The target is ribosomal protein L7Ae from Selenomonadaceae.

Target sequence: MKDEKIVNLLSMAQRAGRVASGDTAAREAFSGHKAKCVILARDAAEDTKKLYRNMAEKAGIPVYEAMDKESLGNAIGKAQRAAAVLLDRGFSDALKKRLESNQ

Starting minibinder, our first template: GNKLLKVFAKPKGEKPFILSENLFENLTMRDVVQIVKIFLDMSEEDDDEEVAKMMKLKDKNGNLKKVKASMLDKRLKEILKDFPSKQLYVIQQ

In silico complex, binder last:
């Protein structure tokens, strides 16, 4: 249910050109101050999670753990992905709202 | 240059603020409707034409023009030829 709405959100963000995935694109998004939030797959390697959490902390943006690597990659039309970065406030706010709906 | 759409939210009685920018112009306007539904936490099943009624494009004179049903299946690249500012406003009541 919530994963399906998150998948749709990520798919639309990817089609709109507003997702960075893979180490090069993610680092460019952070260095350019374009990152608005990070999604980490729950089964991402701990070193990967630590790397992204450190970059997000320095940038002052949130990190959300959701999905697994296969689901995250599929949502953005890629193979497995440990992490993805949203580049727009609108998509980031929408993701936050969907994850907080459990409350 | 830059051929990317910028999307603003326009709450009633408030200044617009940026929701999204740099949306790729190969999107259709119907794709943008789905994005607006996402931003506003609307159902995917909501009628696209009803959502479009909330959406206005800013023309070269600064006037806001309706997003017509006839635009929905057109690419932004085609539509934005007539709207060079590339600004879309989501008007909230």
């Amino acid at each position: 249910m919530k994963d399906e709405k998150i998948v749709n959100l990520l798919s639309m963000a990817q089609r709109a050109g507003r997702v960075a995935s893979g180490d090069t694109a993610a680092r460019e998004a952070f260095s350019g101050h374009k990152a608005k939030c990070v999604i980490l797959a729950r089964d991402a390697a701990e070193d990967t999670k630590k790397l992204y959490r450190n970059m997000a902390e320095k940038a002052g943006i949130p990190v959300y753990e959701a999905m697994d690597k296969e689901s995250l990659g599929n949502a953005i039309g890629k193979a497995q992905r440990a992490a993805a970065v949203l580049l727009d406030r609108g998509f980031s706010d929408a993701l936050k709202k969907r994850l907080e709906s459990n409350q | 240059g830059n051929k990317l759409l910028k999307v603003f939210a326009k709450p009633k009685g408030e200044k617009p603020f940026i929701l999204s920018e740099n949306l790729f112009e190969n999107l259709t306007m119907r794709d943008v409707v789905q994005i607006v539904k996402i931003f506003l936490d609307m159902s995917e099943e909501d009628d696209d034409e009803e959502v479009a009624k909330m959406m206005k494009l800013k023309d070269k004179n600064g006037n806001l023009k309706k997003v017509k049903a006839s635009m929905l299946d057109k690419r932004l690249k085609e539509i934005l030829k007539d709207f060079p500012s590339k600004q879309l406003y989501v008007i909230q009541q």

All structures and binding changes here are computed predictions, not laboratory observations.

The first mutant is L27Y, at a binder loop leucine that rests against target R15 and A16. When you put L27Y into the binder, predicted affinity falls sharply. No reliable bound arrangement emerges, so there are no new contacts to read. Perhaps the ring is too large for this spot.

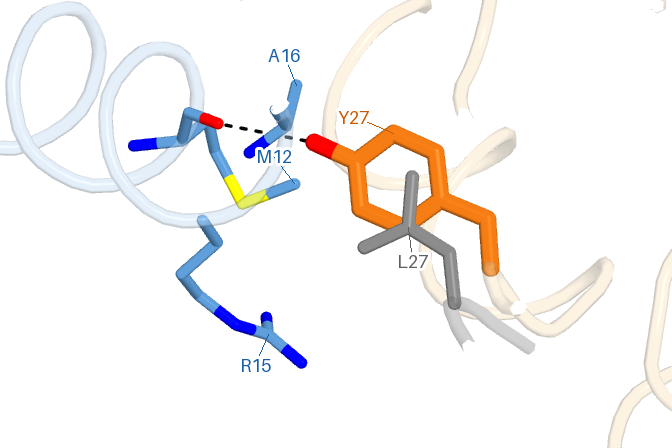
L27Y near target M12, R15 and A16, with the old side chain gray, the new one orange and target residues blue. The close-ups each come from a single predicted structure, whose polar contacts are dashed; the text goes by what most predictions agree on, which may be fewer bonds.

L27Q replaces the same leucine with a polar side chain. It likely makes the binder looser than the template, according to the prediction. Glutamine only grazes target R15 and A16, and hydrogen bonds from the backbones of binder F24 and I38 disappear. Together, the two swaps suggest a need for a medium-sized hydrophobic residue.

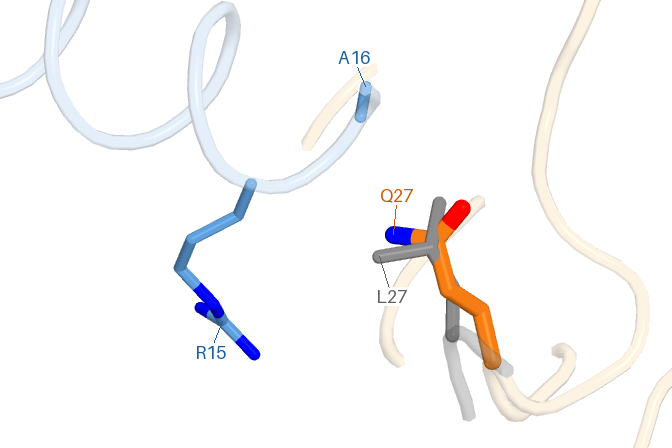
L27Q beside target R15 and A16.

E21R reverses a charge on the binder's second strand, where E21 makes a backbone hydrogen bond to target R18. Note that this swap weakens predicted affinity. The arginine loses that bond and merely brushes target D88, while binder L23 and F24 also lose interactions. A positive charge may be unwelcome so near target R18.

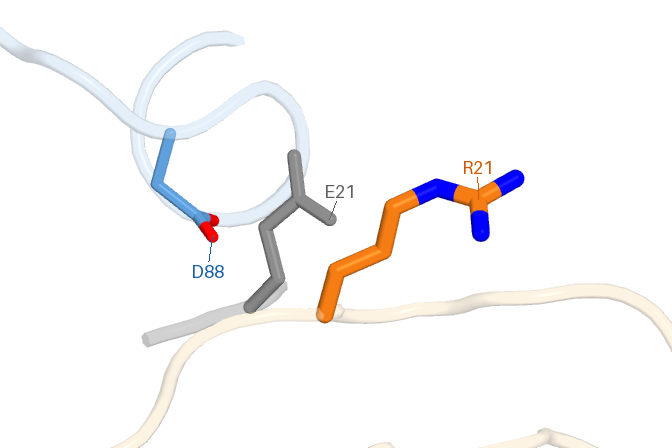
E21R with target D88.

F39Y adds a hydroxyl to a ring on the binder's first helix that lies against target G90 and F91. With F39Y, the modelled association seems to deteriorate. The ring keeps both contacts, but binder E21 loses its bond to target R18. One possible cost is burying a hydroxyl without a partner.

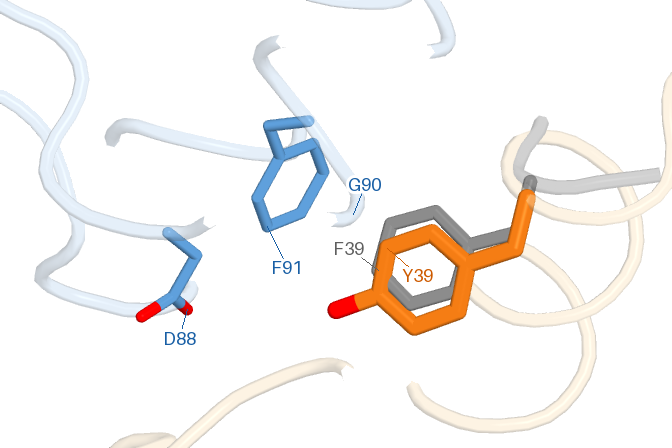
F39Y near target D88, G90 and F91.

V7I enlarges a residue on the binder's first strand that has no lasting contact with the target. When you put it in, predicted affinity rises, and this mutant becomes the template. Isoleucine makes no steady contact either. Elsewhere, binder L19 gains a backbone hydrogen bond with target R89, while binder L23 and L27 lose their packing against target R18 and R15, respectively. The benefit is presumably indirect, perhaps through the binder's internal packing.

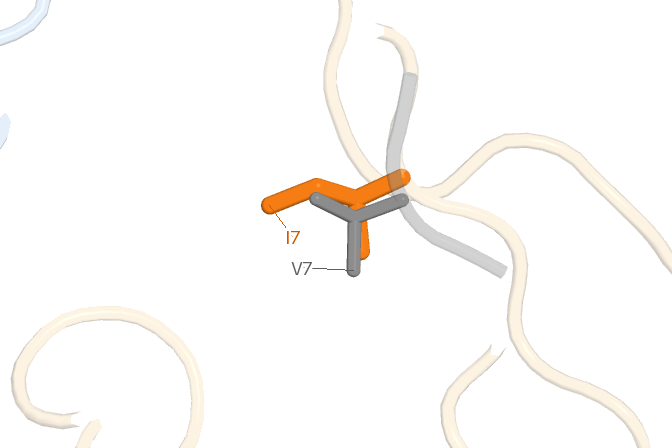
V7I, with no target residue close enough to draw.

D41W replaces a binder loop aspartate that touches target K97 and forms a salt bridge with R98. The swap is predicted to make a far looser binder than the template. The complex can no longer be modelled with confidence. Trading a small acid for a bulky neutral ring probably suits these two basic residues poorly.

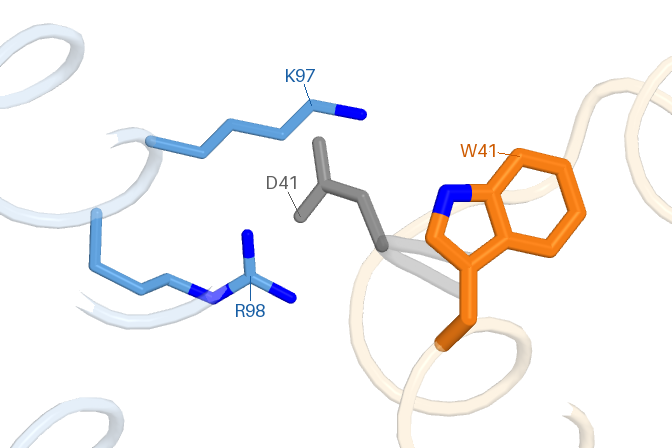
D41W beside target K97 and R98.

S20K changes a binder strand serine that sits against target D88 and hydrogen-bonds to it. Note that it greatly weakens computed affinity. Lysine forms a salt bridge with target D88 but also approaches the positive R18, and binder L19 loses its backbone bonds to target R89 and G90. Repulsion and disturbed backbone pairing plausibly outweigh the new salt bridge.

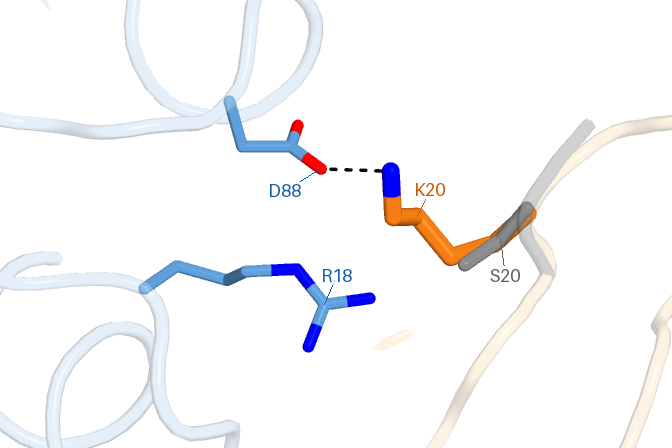
S20K near target R18 and D88, with the old binder laid onto the new pose.

F24S removes a binder loop ring that leans on target A16 and G17. With F24S, the predicted association seems to improve, so the template now carries V7I/F24S. Serine touches target A16 and makes a backbone hydrogen bond with it. Binder L23 and L27 regain their lost packing, although some strand contacts go. A smaller residue may let the loop settle against the target backbone.

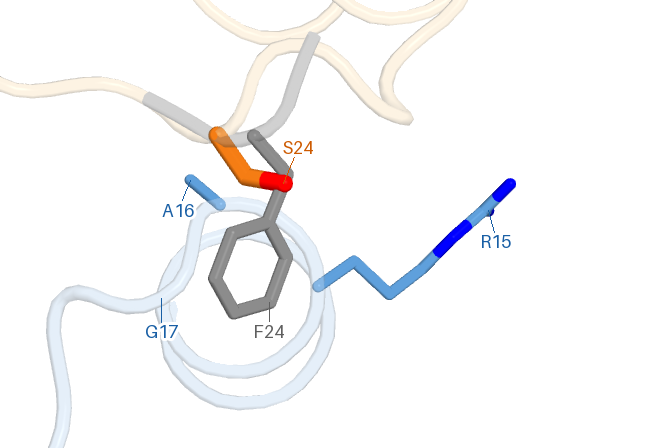
F24S near target R15, A16 and G17.

L19R alters the binder strand residue whose backbone pairs with target G90. When you put arginine here, predicted affinity falls. The backbone bond survives and the residue even adds packing against G90, so the contacts do not explain the loss. Positive charge near target K97 might contribute.

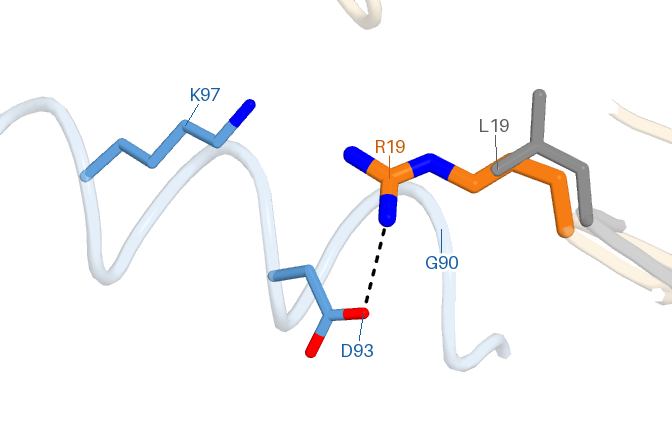
L19R with target G90, D93 and K97.

E44N shortens and neutralizes a binder loop residue that touches and hydrogen-bonds to target N8. The mutant is expected to bind neither tighter nor looser, and the template keeps E44. Asparagine hardly reaches N8, and binder Q34 comes off target M12, which suggests that neither interaction contributes much.

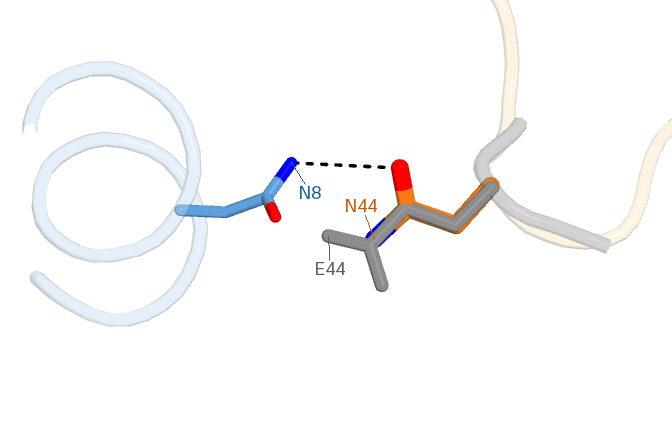
E44N beside target N8.

I35L moves a side-chain branch in the binder helix, where I35 nestles against target M12 and F91. Note that this swap weakens predicted affinity. Leucine keeps both partners, but binder L23, S24 and Q34 lose packing while the strand gains contacts. Isoleucine's particular shape may seat the binder better.

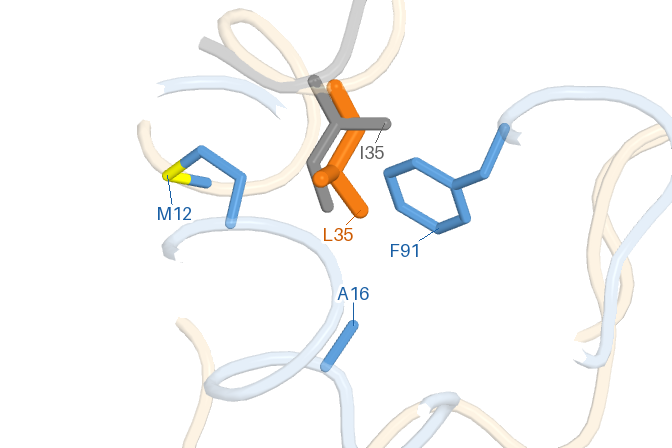
I35L near target M12, A16 and F91.

I38S changes a binder helix residue that covers target L9 and M12 and bonds through its backbone to R98. With I38S, the modelled association seems to deteriorate severely. Serine only skims target L9, M12, A94 and R98. The likely cause is lost hydrophobic packing, which contacts gained along the binder strand do not offset.

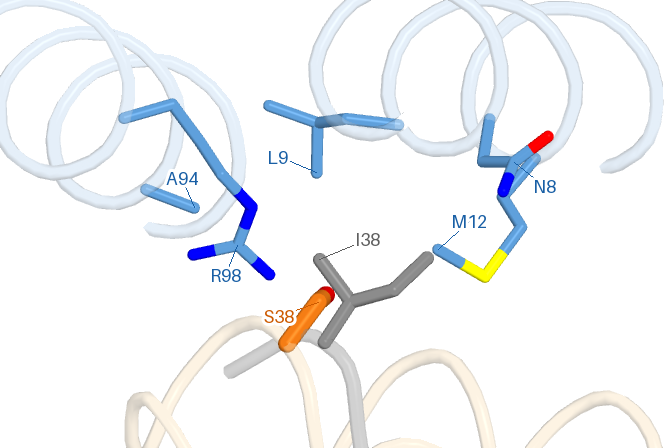
I38S among target N8, L9, M12, A94 and R98.

N22E puts an acid at a binder loop position that scarcely meets target A16 and R18. When you make this swap, predicted affinity drops steeply. Glutamate forms a salt bridge with target R18, while binder E21 loses its backbone bond to that arginine. The new partner may draw R18 away from a more useful interaction.

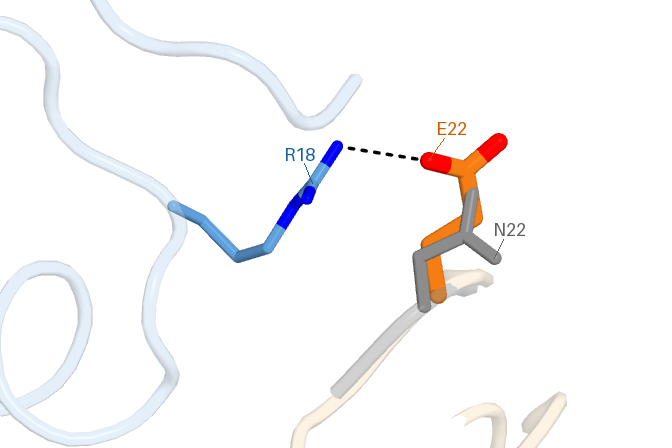
N22E beside target R18.

I38Y returns to the binder isoleucine lying over target L9 and M12. By prediction, it leaves the binder about as tight as the template, and it is not carried forward. Tyrosine packs against target N8, L9, M12 and R98. Set beside the serine result, this suggests that the site needs nonpolar bulk but gains little from more than isoleucine supplies.

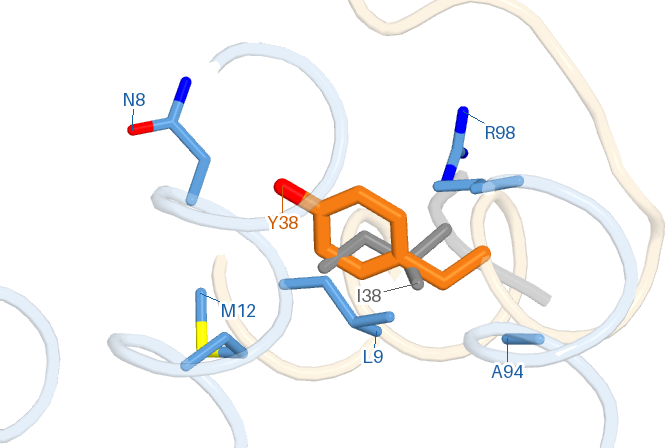
I38Y among target N8, L9, M12, A94 and R98.

S24N revisits the binder loop serine that touches target A16 and pairs with its backbone. Note that it improves predicted affinity, and N24 joins I7 in the template. Asparagine keeps both interactions and adds a hydrogen bond to the backbone of target R15. Binder F17 and L19 also regain contacts with target R89 and G90. The amide's longer reach probably helps anchor the loop.

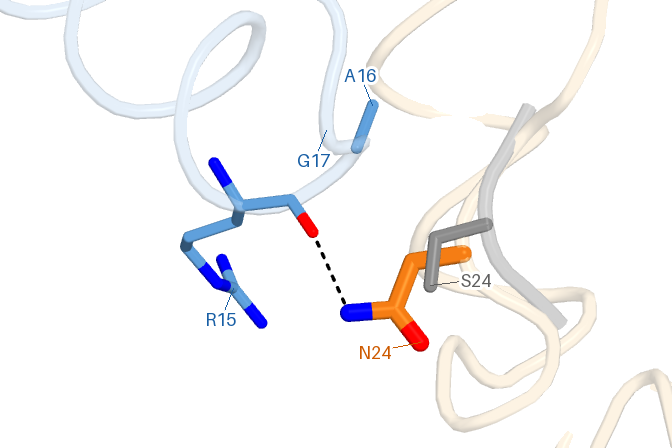
S24N near target R15, A16 and G17.

N24I exchanges that asparagine, bonded to target R15 and A16, for a branched hydrophobic residue. With N24I, the computed association seems to deteriorate greatly. Isoleucine keeps the backbone bond to target A16 and rests on A16 and G17, but the R15 bond and the regained strand contacts vanish. As with phenylalanine, nonpolar packing here appears less useful than a compact polar group.

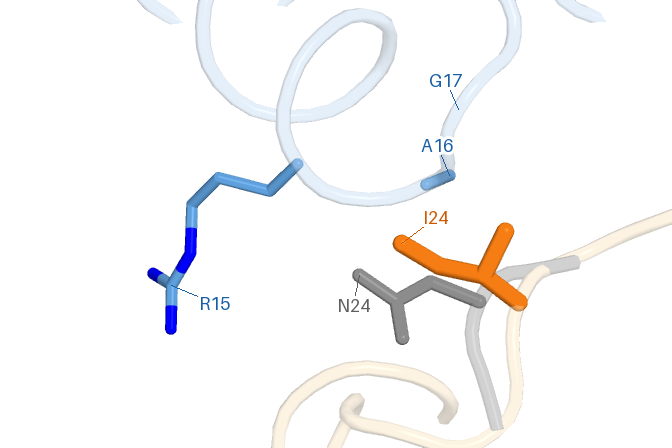
N24I near target R15, A16 and G17.

E21N neutralizes the binder glutamate whose backbone now bonds to target R18 and D88. When you put it into the binder, predicted affinity falls. Both bonds persist and binder L23 gains packing on target R18, so the contacts offer no clear cause. Since arginine also fares worse here, the negative charge may matter near R18.

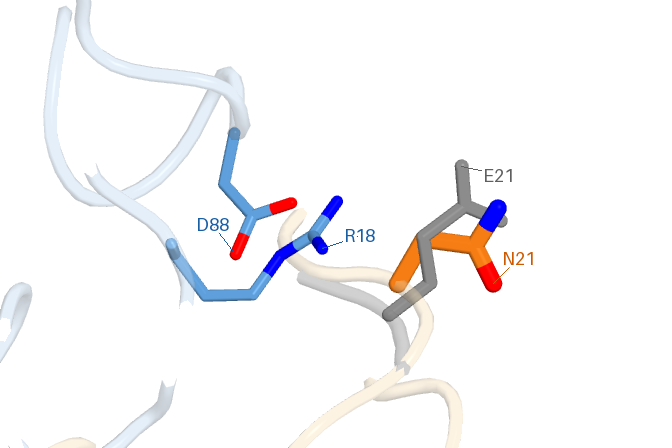
E21N beside target R18 and D88.

The best design overall is V7I/F24N relative to the start, and it is predicted to bind far better, with a confidently modelled interface.

Final sequence: GNKLLKIFAKPKGEKPFILSENLNENLTMRDVVQIVKIFLDMSEEDDDEEVAKMMKLKDKNGNLKKVKASMLDKRLKEILKDFPSKQLYVIQQ

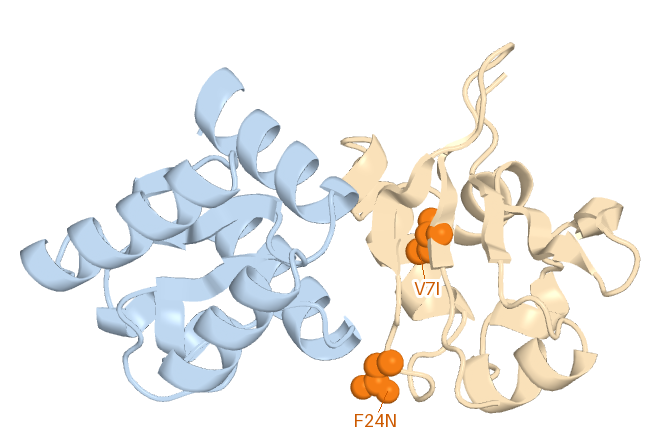
The whole final complex, with the target pale blue, the binder pale orange and the V7I/F24N side chains as orange spheres.

What does this target want from a binder? The predictions favor a hydrophobic helix face over target L9, M12, G90 and F91: isoleucine at binder position 35, a bulky residue such as isoleucine or tyrosine at 38, and phenylalanine at 39. Alongside it, they favor a binder strand of L19, a small S20 and an acidic E21, hydrogen-bonding largely through its backbone to target R18 and D88 to G90.

Around target R15 and A16, the preferred binder has leucine at 27 and a compact polar residue at 24, with asparagine the best of those tried. Binder D31 forms a salt bridge with target R15, though no swap tests it. Aspartate is worth keeping at binder position 41, isoleucine at 7 appears to help indirectly, and position 44 tolerates asparagine.

The predictions argue against positive residues at binder positions 19 to 21, large rings at 27 or 41, hydrophobic bulk at 24 and a small polar residue at 38. They also disfavor new salt bridges, as at binder positions 20 and 22, that come at the expense of backbone hydrogen bonds.